Our starting design is a helical minibinder that lays its second and third helices across a sheet of the target, a nuclear transport factor 2 family protein from Actinomycetes.

Target sequence: MSIAPATDLEKLADRYVEAYNTGDYDSLQELLDENVRMRHFPRGVDNSGSRPAIQMMRDFTAILPDKGFSKRSLIKQVSPDSVVIRHVWGGTPLADVPGFGEKGKLIALELATFMTFAEGRLVDYQDFG

Starting binder: MEEELTFSELQDELYEIAADHPDVADDLYEIARKLAEAFDDSDDYDFVLDVLYIIIRSFRRRR

This is the structural model for those sequences.
């Protein structure tokens, strides 16, 4: 079962998830390319740039203090520059989150997350689920 | 007996989704290419099918 990173690129993707799960925005800023594009299909999220992406993460922490990725079933490099992760994203929101869930109800989204890297930085992030 | 979609059938469905979503079509074509290469090169055949299924459901699931 491929749930532990083996390649250098898989280790970068794993560092992103760990930084996200711990609210380590300094590490996230280092991992994200300044012009990263982050998209969540079909949830309508499309951020261009590391600043707005990290701001959205901070905003989500306020509403979803227990947010995070969990239950990884796969981490696999699928090309010279890309990694896919199968995992669950969720948390219990303190207020309704349009497109994601209702106040007080556990959110658990089964995702395929595609991460594309250039020069050691995340340049494209696509969530499906 | 065909009870589940094959890799080729799932790939065809992804291509149909790309045609219907021109704003992300190039992104979906690139993902399809990467998954096809992973499918050909991997003992983990089942993960590719699972990932394709999730991607397709992201676009064809209705509320």
């Amino acid at each position: 079962m491929s749930i532990a990173p083996a390649t250098d690129l898989e280790k970068l993707a794993d560092r992103y998830v760990e930084a996200y799960n711990t609210g380590d925005y300094d590490s996230l800023q280092e991992l994200l390319d300044e012009n990263v594009r982050m998209r969540h299909f079909p949830r309508g999220v499309d951020n261009s740039g590391s600043r707005p992406a990290i701001q959205m993460m901070r905003d989500f922490t306020a509403i979803l203090p227990d947010k995070g990725f969990s239950k990884r079933s796969l981490i696999k490099q699928v090309s010279p520059d890309s990694v896919v992760i199968r995992h669950v994203w969720g948390g219990t929101p303190l207020a309704d989150v349009p497109g994601f869930g209702e106040k007080g109800k556990l959110i658990a989204l089964e995702l395929a997350t595609f991460m594309t890297f250039a020069e050691g930085r995340l340049v494209d992030y696509q969530d499906f689920g | 007996m065909e009870e589940e979609l094959t890799f080729s059938e799932l790939q065809d469905e992804l291509y149909e989704i790309a045609a219907d979503h021109p704003d992300v079509a190039d992104d979906l074509y690139e993902i399809a290419r990467k998954l096809a290469e992973a499918f050909d090169d991997s003992d983990d055949y089942d993960f590719v099918l699972d990932v394709l299924y999730i991607i397709i459901r992201s676009f064809r699931r209705r509320r």

Every structure and every change in binding here comes from computer prediction, with nothing measured at the bench.

The binder's I31, L35, V51, I54 and I55 cover a hydrophobic patch around target F114 and F128, while its V24 and F59 meet target F41. At the edges, binder D27, K34 and D50 form salt bridges with target R39, D81 and R86, respectively. Each candidate mutates the working design, the best binder so far.

## Candidate 1

D27A+E30R+I31H is predicted to impair binding greatly. H31 keeps isoleucine's contacts and adds a hydrogen bond to target Q126. But A27 gives up the bridge to target R39, R30 finds no lasting partner, and binder K34 loses target D81. The lost bridges may outweigh the gain.

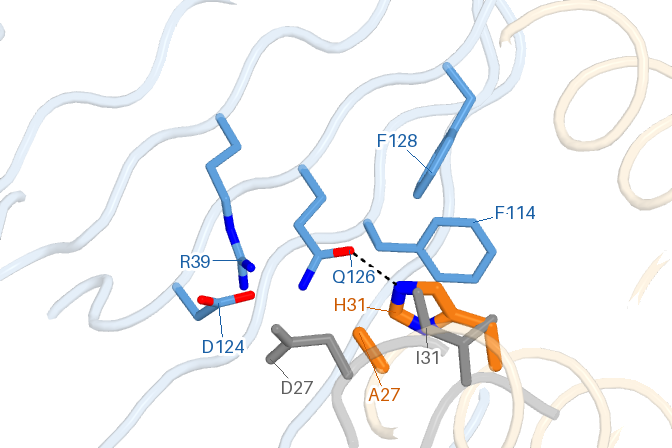
I31H and D27A near target R39, F114, Q126 and F128, with old side chains gray, new ones orange and target residues blue. The close-ups each come from a single predicted structure, whose polar contacts are dashed; the text follows the consensus of the predictions, so the two can differ.

## Candidate 2

V24A+I31H+K34D is a better predicted binder and becomes the working design. A24 still touches target F41, and D34 trades lysine's polar contacts for packing on target V78. H31 and binder D27 both hydrogen-bond to target Q126. Histidine plausibly suits this border, offering a ring to the phenylalanines and a nitrogen to the glutamine.

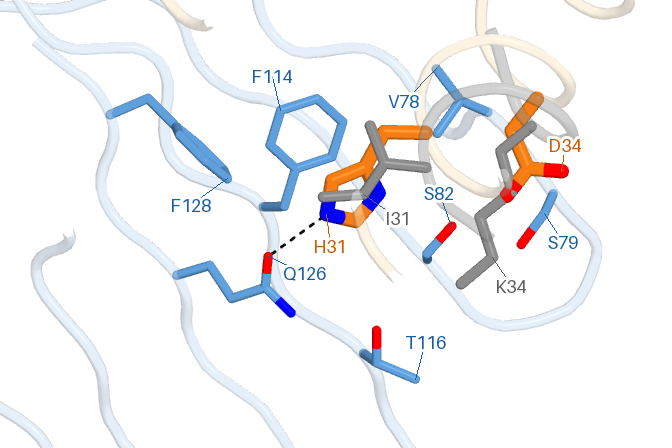
K34D and I31H beside target V78, S82, F114 and Q126.

## Candidate 3

With A24M+D27F+F39E, we get a much poorer predicted binder. M24 and F27 reach target F128, but the bridge to target R39 goes, and E39 abandons phenylalanine's packing on target L74 and K76. The binder shifts and H31 loses its hydrogen bond, so the added bulk may be displacing it.

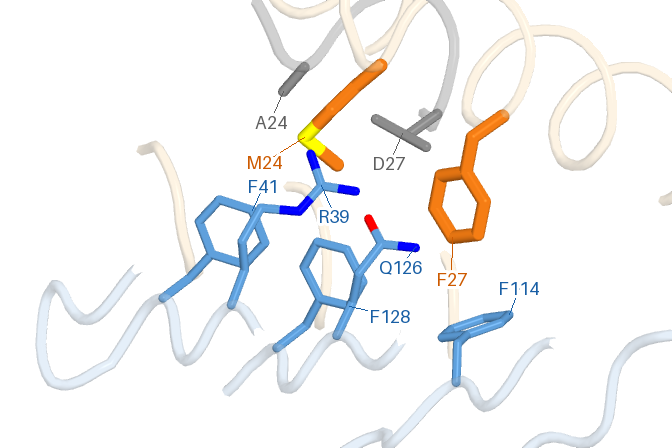
D27F and A24M near target R39, F41 and F128.

## Candidate 4

D34F+A38F+I54W is predicted to impair binding. F34 moves from target V78 to S79 and P80, while F38 adds target K76. W54 reaches target E110 and G129 but leaves A112 and F128, suggesting that tryptophan fits poorly where isoleucine sits.

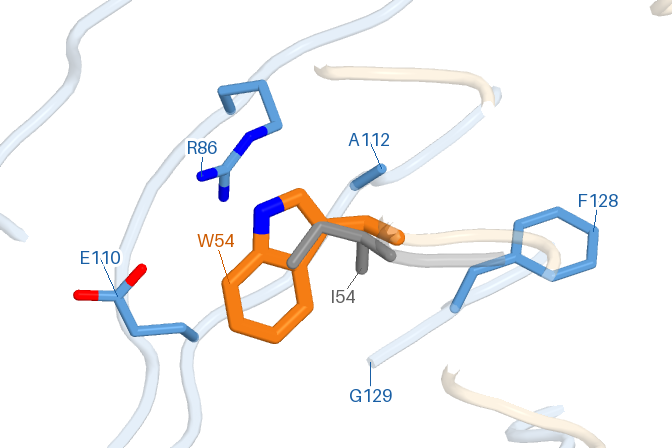
I54W among target R86, E110, A112 and F128.

## Candidate 5

D34Y+D50E+I54S leaves predicted binding about level, so we keep the working design. Y34 moves to target S79 and P80, and E50 preserves the bridge to target R86. S54 packs less widely than isoleucine, but its backbone hydrogen-bonds to that of target G129, perhaps compensating.

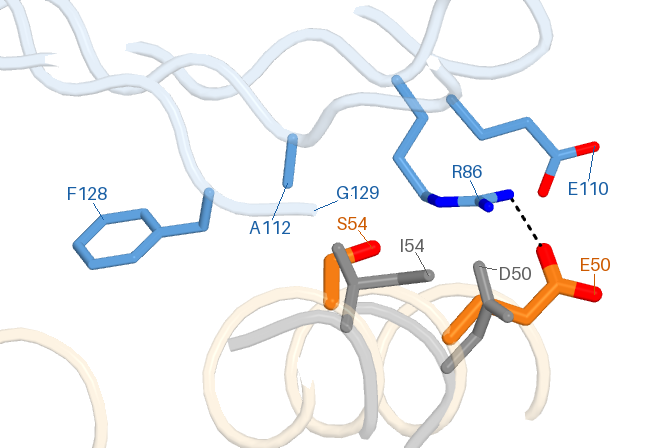
I54S and D50E near target R86, F128 and G129.

## Candidate 6

D27A+E30R+F47E is predicted to improve binding, and we carry all three forward. A27 again surrenders target R39, but R30 now bonds to target S79 and D81. E47 rests on target L74 where phenylalanine touched M1, and binder R57 gains a bridge to target E110. Two of these mutations appeared in candidate 1, so context matters: replacing binder K34 may have freed target D81 for the arginine.

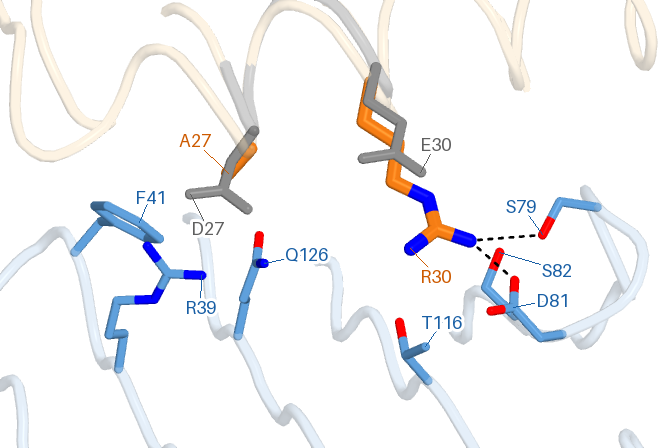
D27A and E30R with target R39, S79, D81 and Q126.

## Candidate 7

L28Y+D44W makes a far poorer predicted binder. Y28 presses more fully on target F128, while W44 spreads over target M1, L74 and K76, sacrificing aspartate's hydrogen bond to S2. Binder R30 and R57 also lose hydrogen bonds, hinting that the rings disturb the fit.

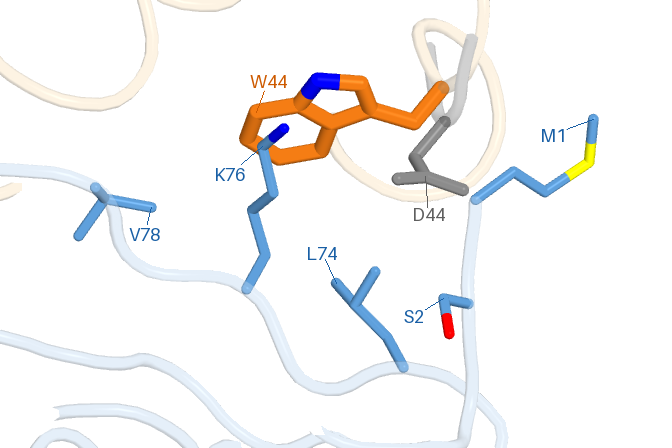
D44W beside target M1, S2, L74 and K76.

## Candidate 8

Next, A27N+D34E+D44E is predicted to impair binding sharply. N27 bonds to target Q126, and E44 exchanges target S2 for a bridge to K76. However, the longer E34 brings its negative charge near target D81, and binder R30 loses its bonds there. Repulsion is one possible cause.

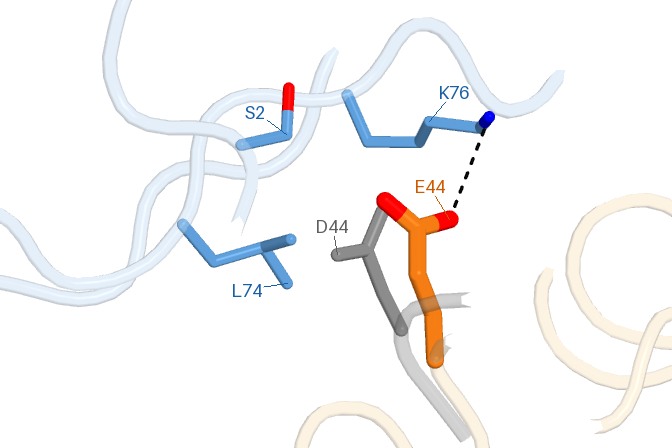
D44E near target S2, L74 and K76.

## Candidate 9

V51Q+I54V is a much poorer predicted binder. Q51 leaves target V84, A112 and F114 for R86, and the shorter V54 retains only target A112 and F128. Since serine was tolerated at 54 in candidate 5, suspicion falls on putting polar glutamine into valine's hydrophobic seat.

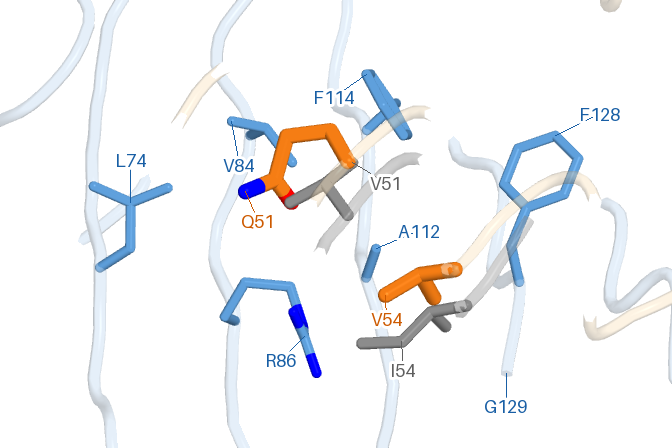
I54V and V51Q over target V84, R86, A112 and F114.

## Candidate 10

A24G+D34N is also predicted to impair binding severely. Without alanine's methyl group, G24 loses target F41. N34 stays on target V78, yet binder R30 lets go of target S79 and D81. Glycine's flexibility or the missing charge could be responsible.

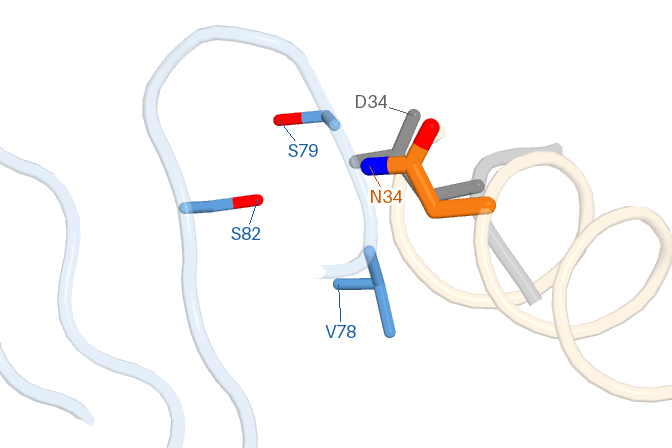
D34N near target V78, S79 and S82.

## Candidate 11

Predicted binding hardly moves with A27L+R30Q+I55T, and we leave these behind. L27 packs against target F41 and Q126, Q30 drops arginine's bonds, and T55 keeps target F128 but loses F114. Gains and losses may cancel.

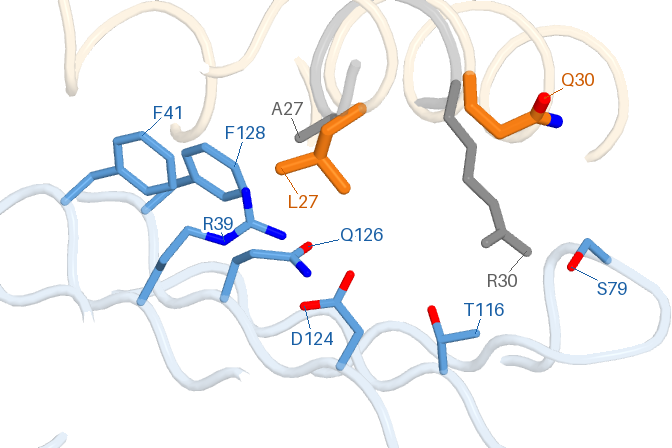
A27L and R30Q near target F41, S79 and Q126.

## Candidate 12

A24V+L35H+I55V yields a far poorer predicted binder. All three positions keep their partners, and H35 adds target V78, so the contacts explain little. Placing polar histidine where leucine covered target F114 might be costly.

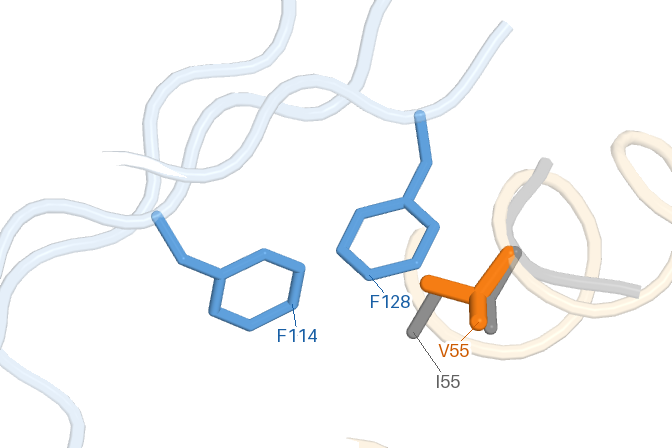
I55V against target F114 and F128.

## Candidate 13

A24Y+H31W+D44L is predicted to impair binding heavily. Y24 stays on target F41, W31 keeps the Q126 hydrogen bond while extending to target S82, and L44 swaps target S2 and L74 for K76. Crowding by the larger rings is plausible, though the contacts do not establish it.

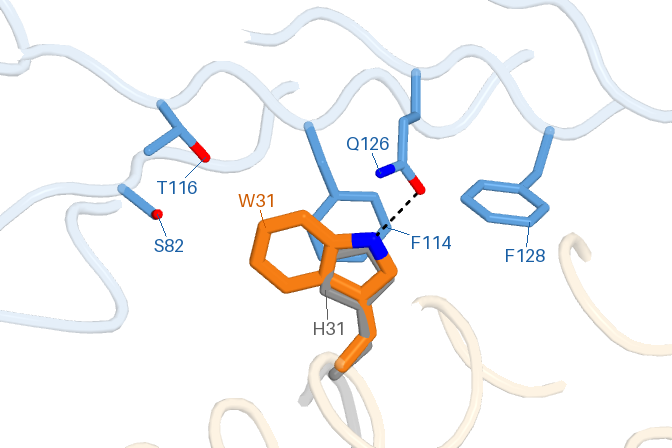
H31W among target S82, F114, Q126 and F128.

## Candidate 14

H31T+D44S+V51Y is a poorer predicted binder. T31 loses target Q126 and F128, and S44 only grazes target L74. Y51 reaches widely, even bonding to the backbone of target T113, but binder I54 and I55 each lose a phenylalanine contact. Tyrosine may be propping the helix away.

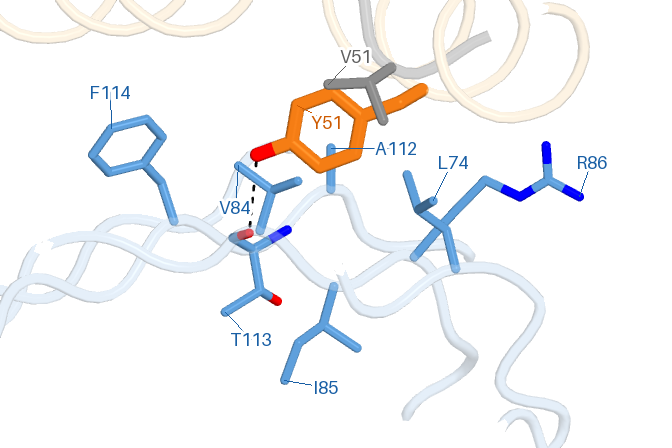
V51Y over target L74, V84, R86 and T113.

## Candidate 15

D23R+D44L has no clear effect on predicted binding and is not kept. Position 23 skims target R39 either way. L44 replaces the hydrogen bond to target S2 with packing on S2, L74 and K76. This tolerance points toward the aromatic mutations as the trouble in candidate 13.

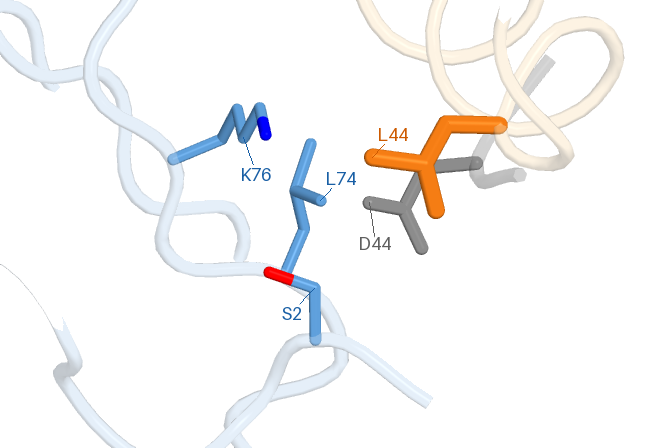
D44L beside target S2, L74 and K76.

## Candidate 16

R30I+S42G+D44N is an equally good predicted binder, near enough, and the working design stands. Position 42 remains out of contact, I30 loses target S79 and D81, and N44 keeps target L74 without the S2 bond. Those peripheral bonds therefore look dispensable.

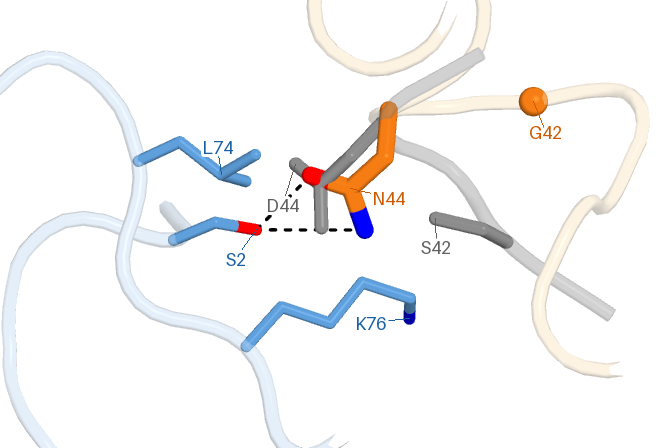
D44N and S42G, with target S2, L74 and K76.

## Candidate 17

With A24Y+L35I+V51L, we see a change predicted to impair binding substantially. Y24 and I35 retain target F41 and F114, respectively, but L51 slides from target A112 and F114 toward L74 and R86. Shape may matter at 51 as much as hydrophobicity.

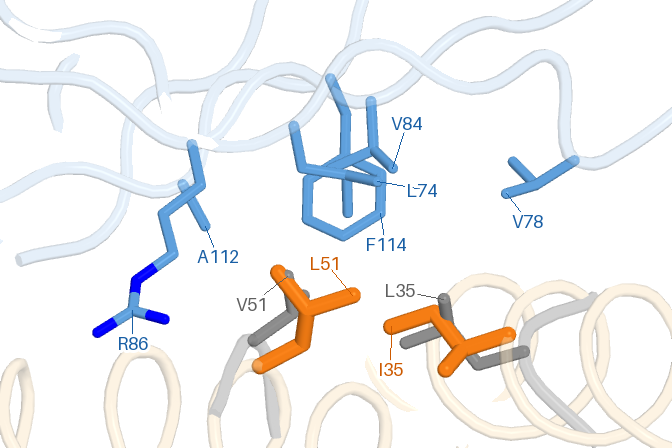
V51L and L35I near target V84, R86, A112 and F114.

## Candidate 18

S42P+V48I is predicted to improve binding and becomes our working design. One extra carbon lets I48 reach target K76, which valine did not. Binder E47 gains a hydrogen bond to target S73 and a bridge to R86. P42, like serine, makes no lasting contact, but proline may steady the start of the third helix.

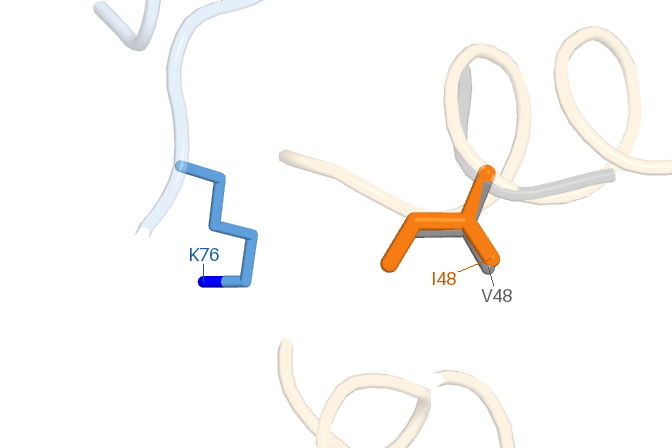
V48I next to target K76.

## Candidate 19

L28F+R30A+D44F gives a much poorer predicted binder. F28 leans further onto target F128, and A30 removes what is now only a glancing contact with target T116. F44 forfeits aspartate's bonds to target S2 and K76, while binder E47 loses target S73 and R86. As in candidate 7, paired aromatics seem to unsettle the polar contacts.

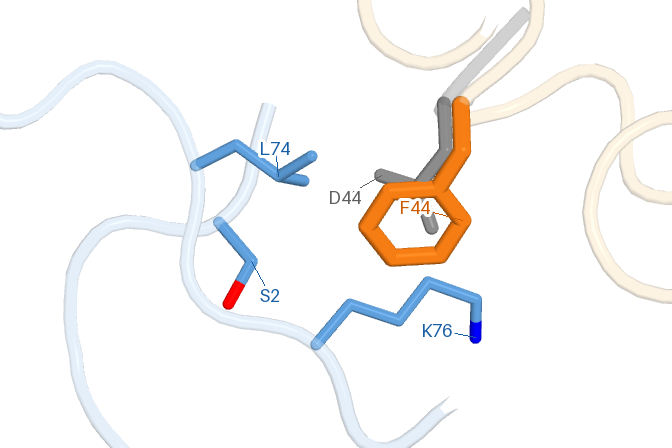
D44F against target S2, L74 and K76.

## What this target wants

The best design is candidate 18, a far better predicted binder than the start, with a confidently modelled interface. It carries V24A+D27A+E30R+I31H+K34D+S42P+F47E+V48I.

Final binder: MEEELTFSELQDELYEIAADHPDAADALYRHARDLAEAFDDPDDYDEILDVLYIIIRSFRRRR

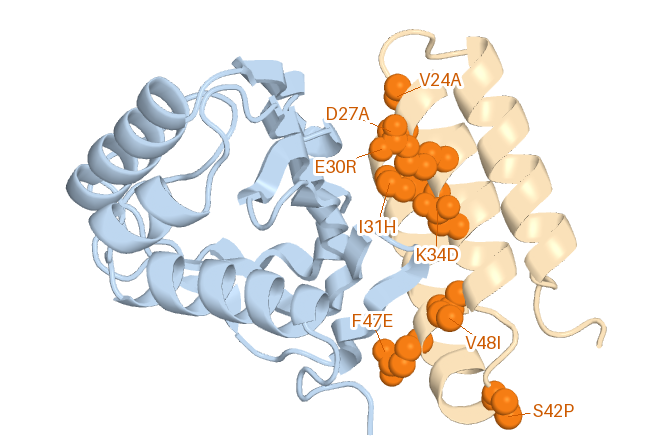
The final complex, target pale blue and binder pale orange, with side chains changed from the start as orange spheres.

Because the mutations came in groups, individual preferences remain inferences. The predictions favor a snug hydrophobic center: binder L35, V51, I54 and I55 over target V84, A112, F114 and F128. Valine looks especially well suited to 51, since every replacement came in a poorer predicted binder. Bordering this center, they favor histidine at 31 for target Q126, and small A24 beside aromatic F59 for target F41.

Around the rim, the predictions favor complementary charges: binder D26 for target R39, D41 and D44 for target K76, E47 and D50 for target R86, and R57 for target E110. Binder I48 adds packing on target K76, while D34 and A38 cover target V78. Position 30 is more forgiving.

They disfavor bulk at binder 24, aromatics together at 28 and 44, polar residues at 35 or 51, and a long acidic side chain at 34 near target D81. On this surface, larger side chains often add contacts while predicted binding falls, so fit appears to matter more than reach.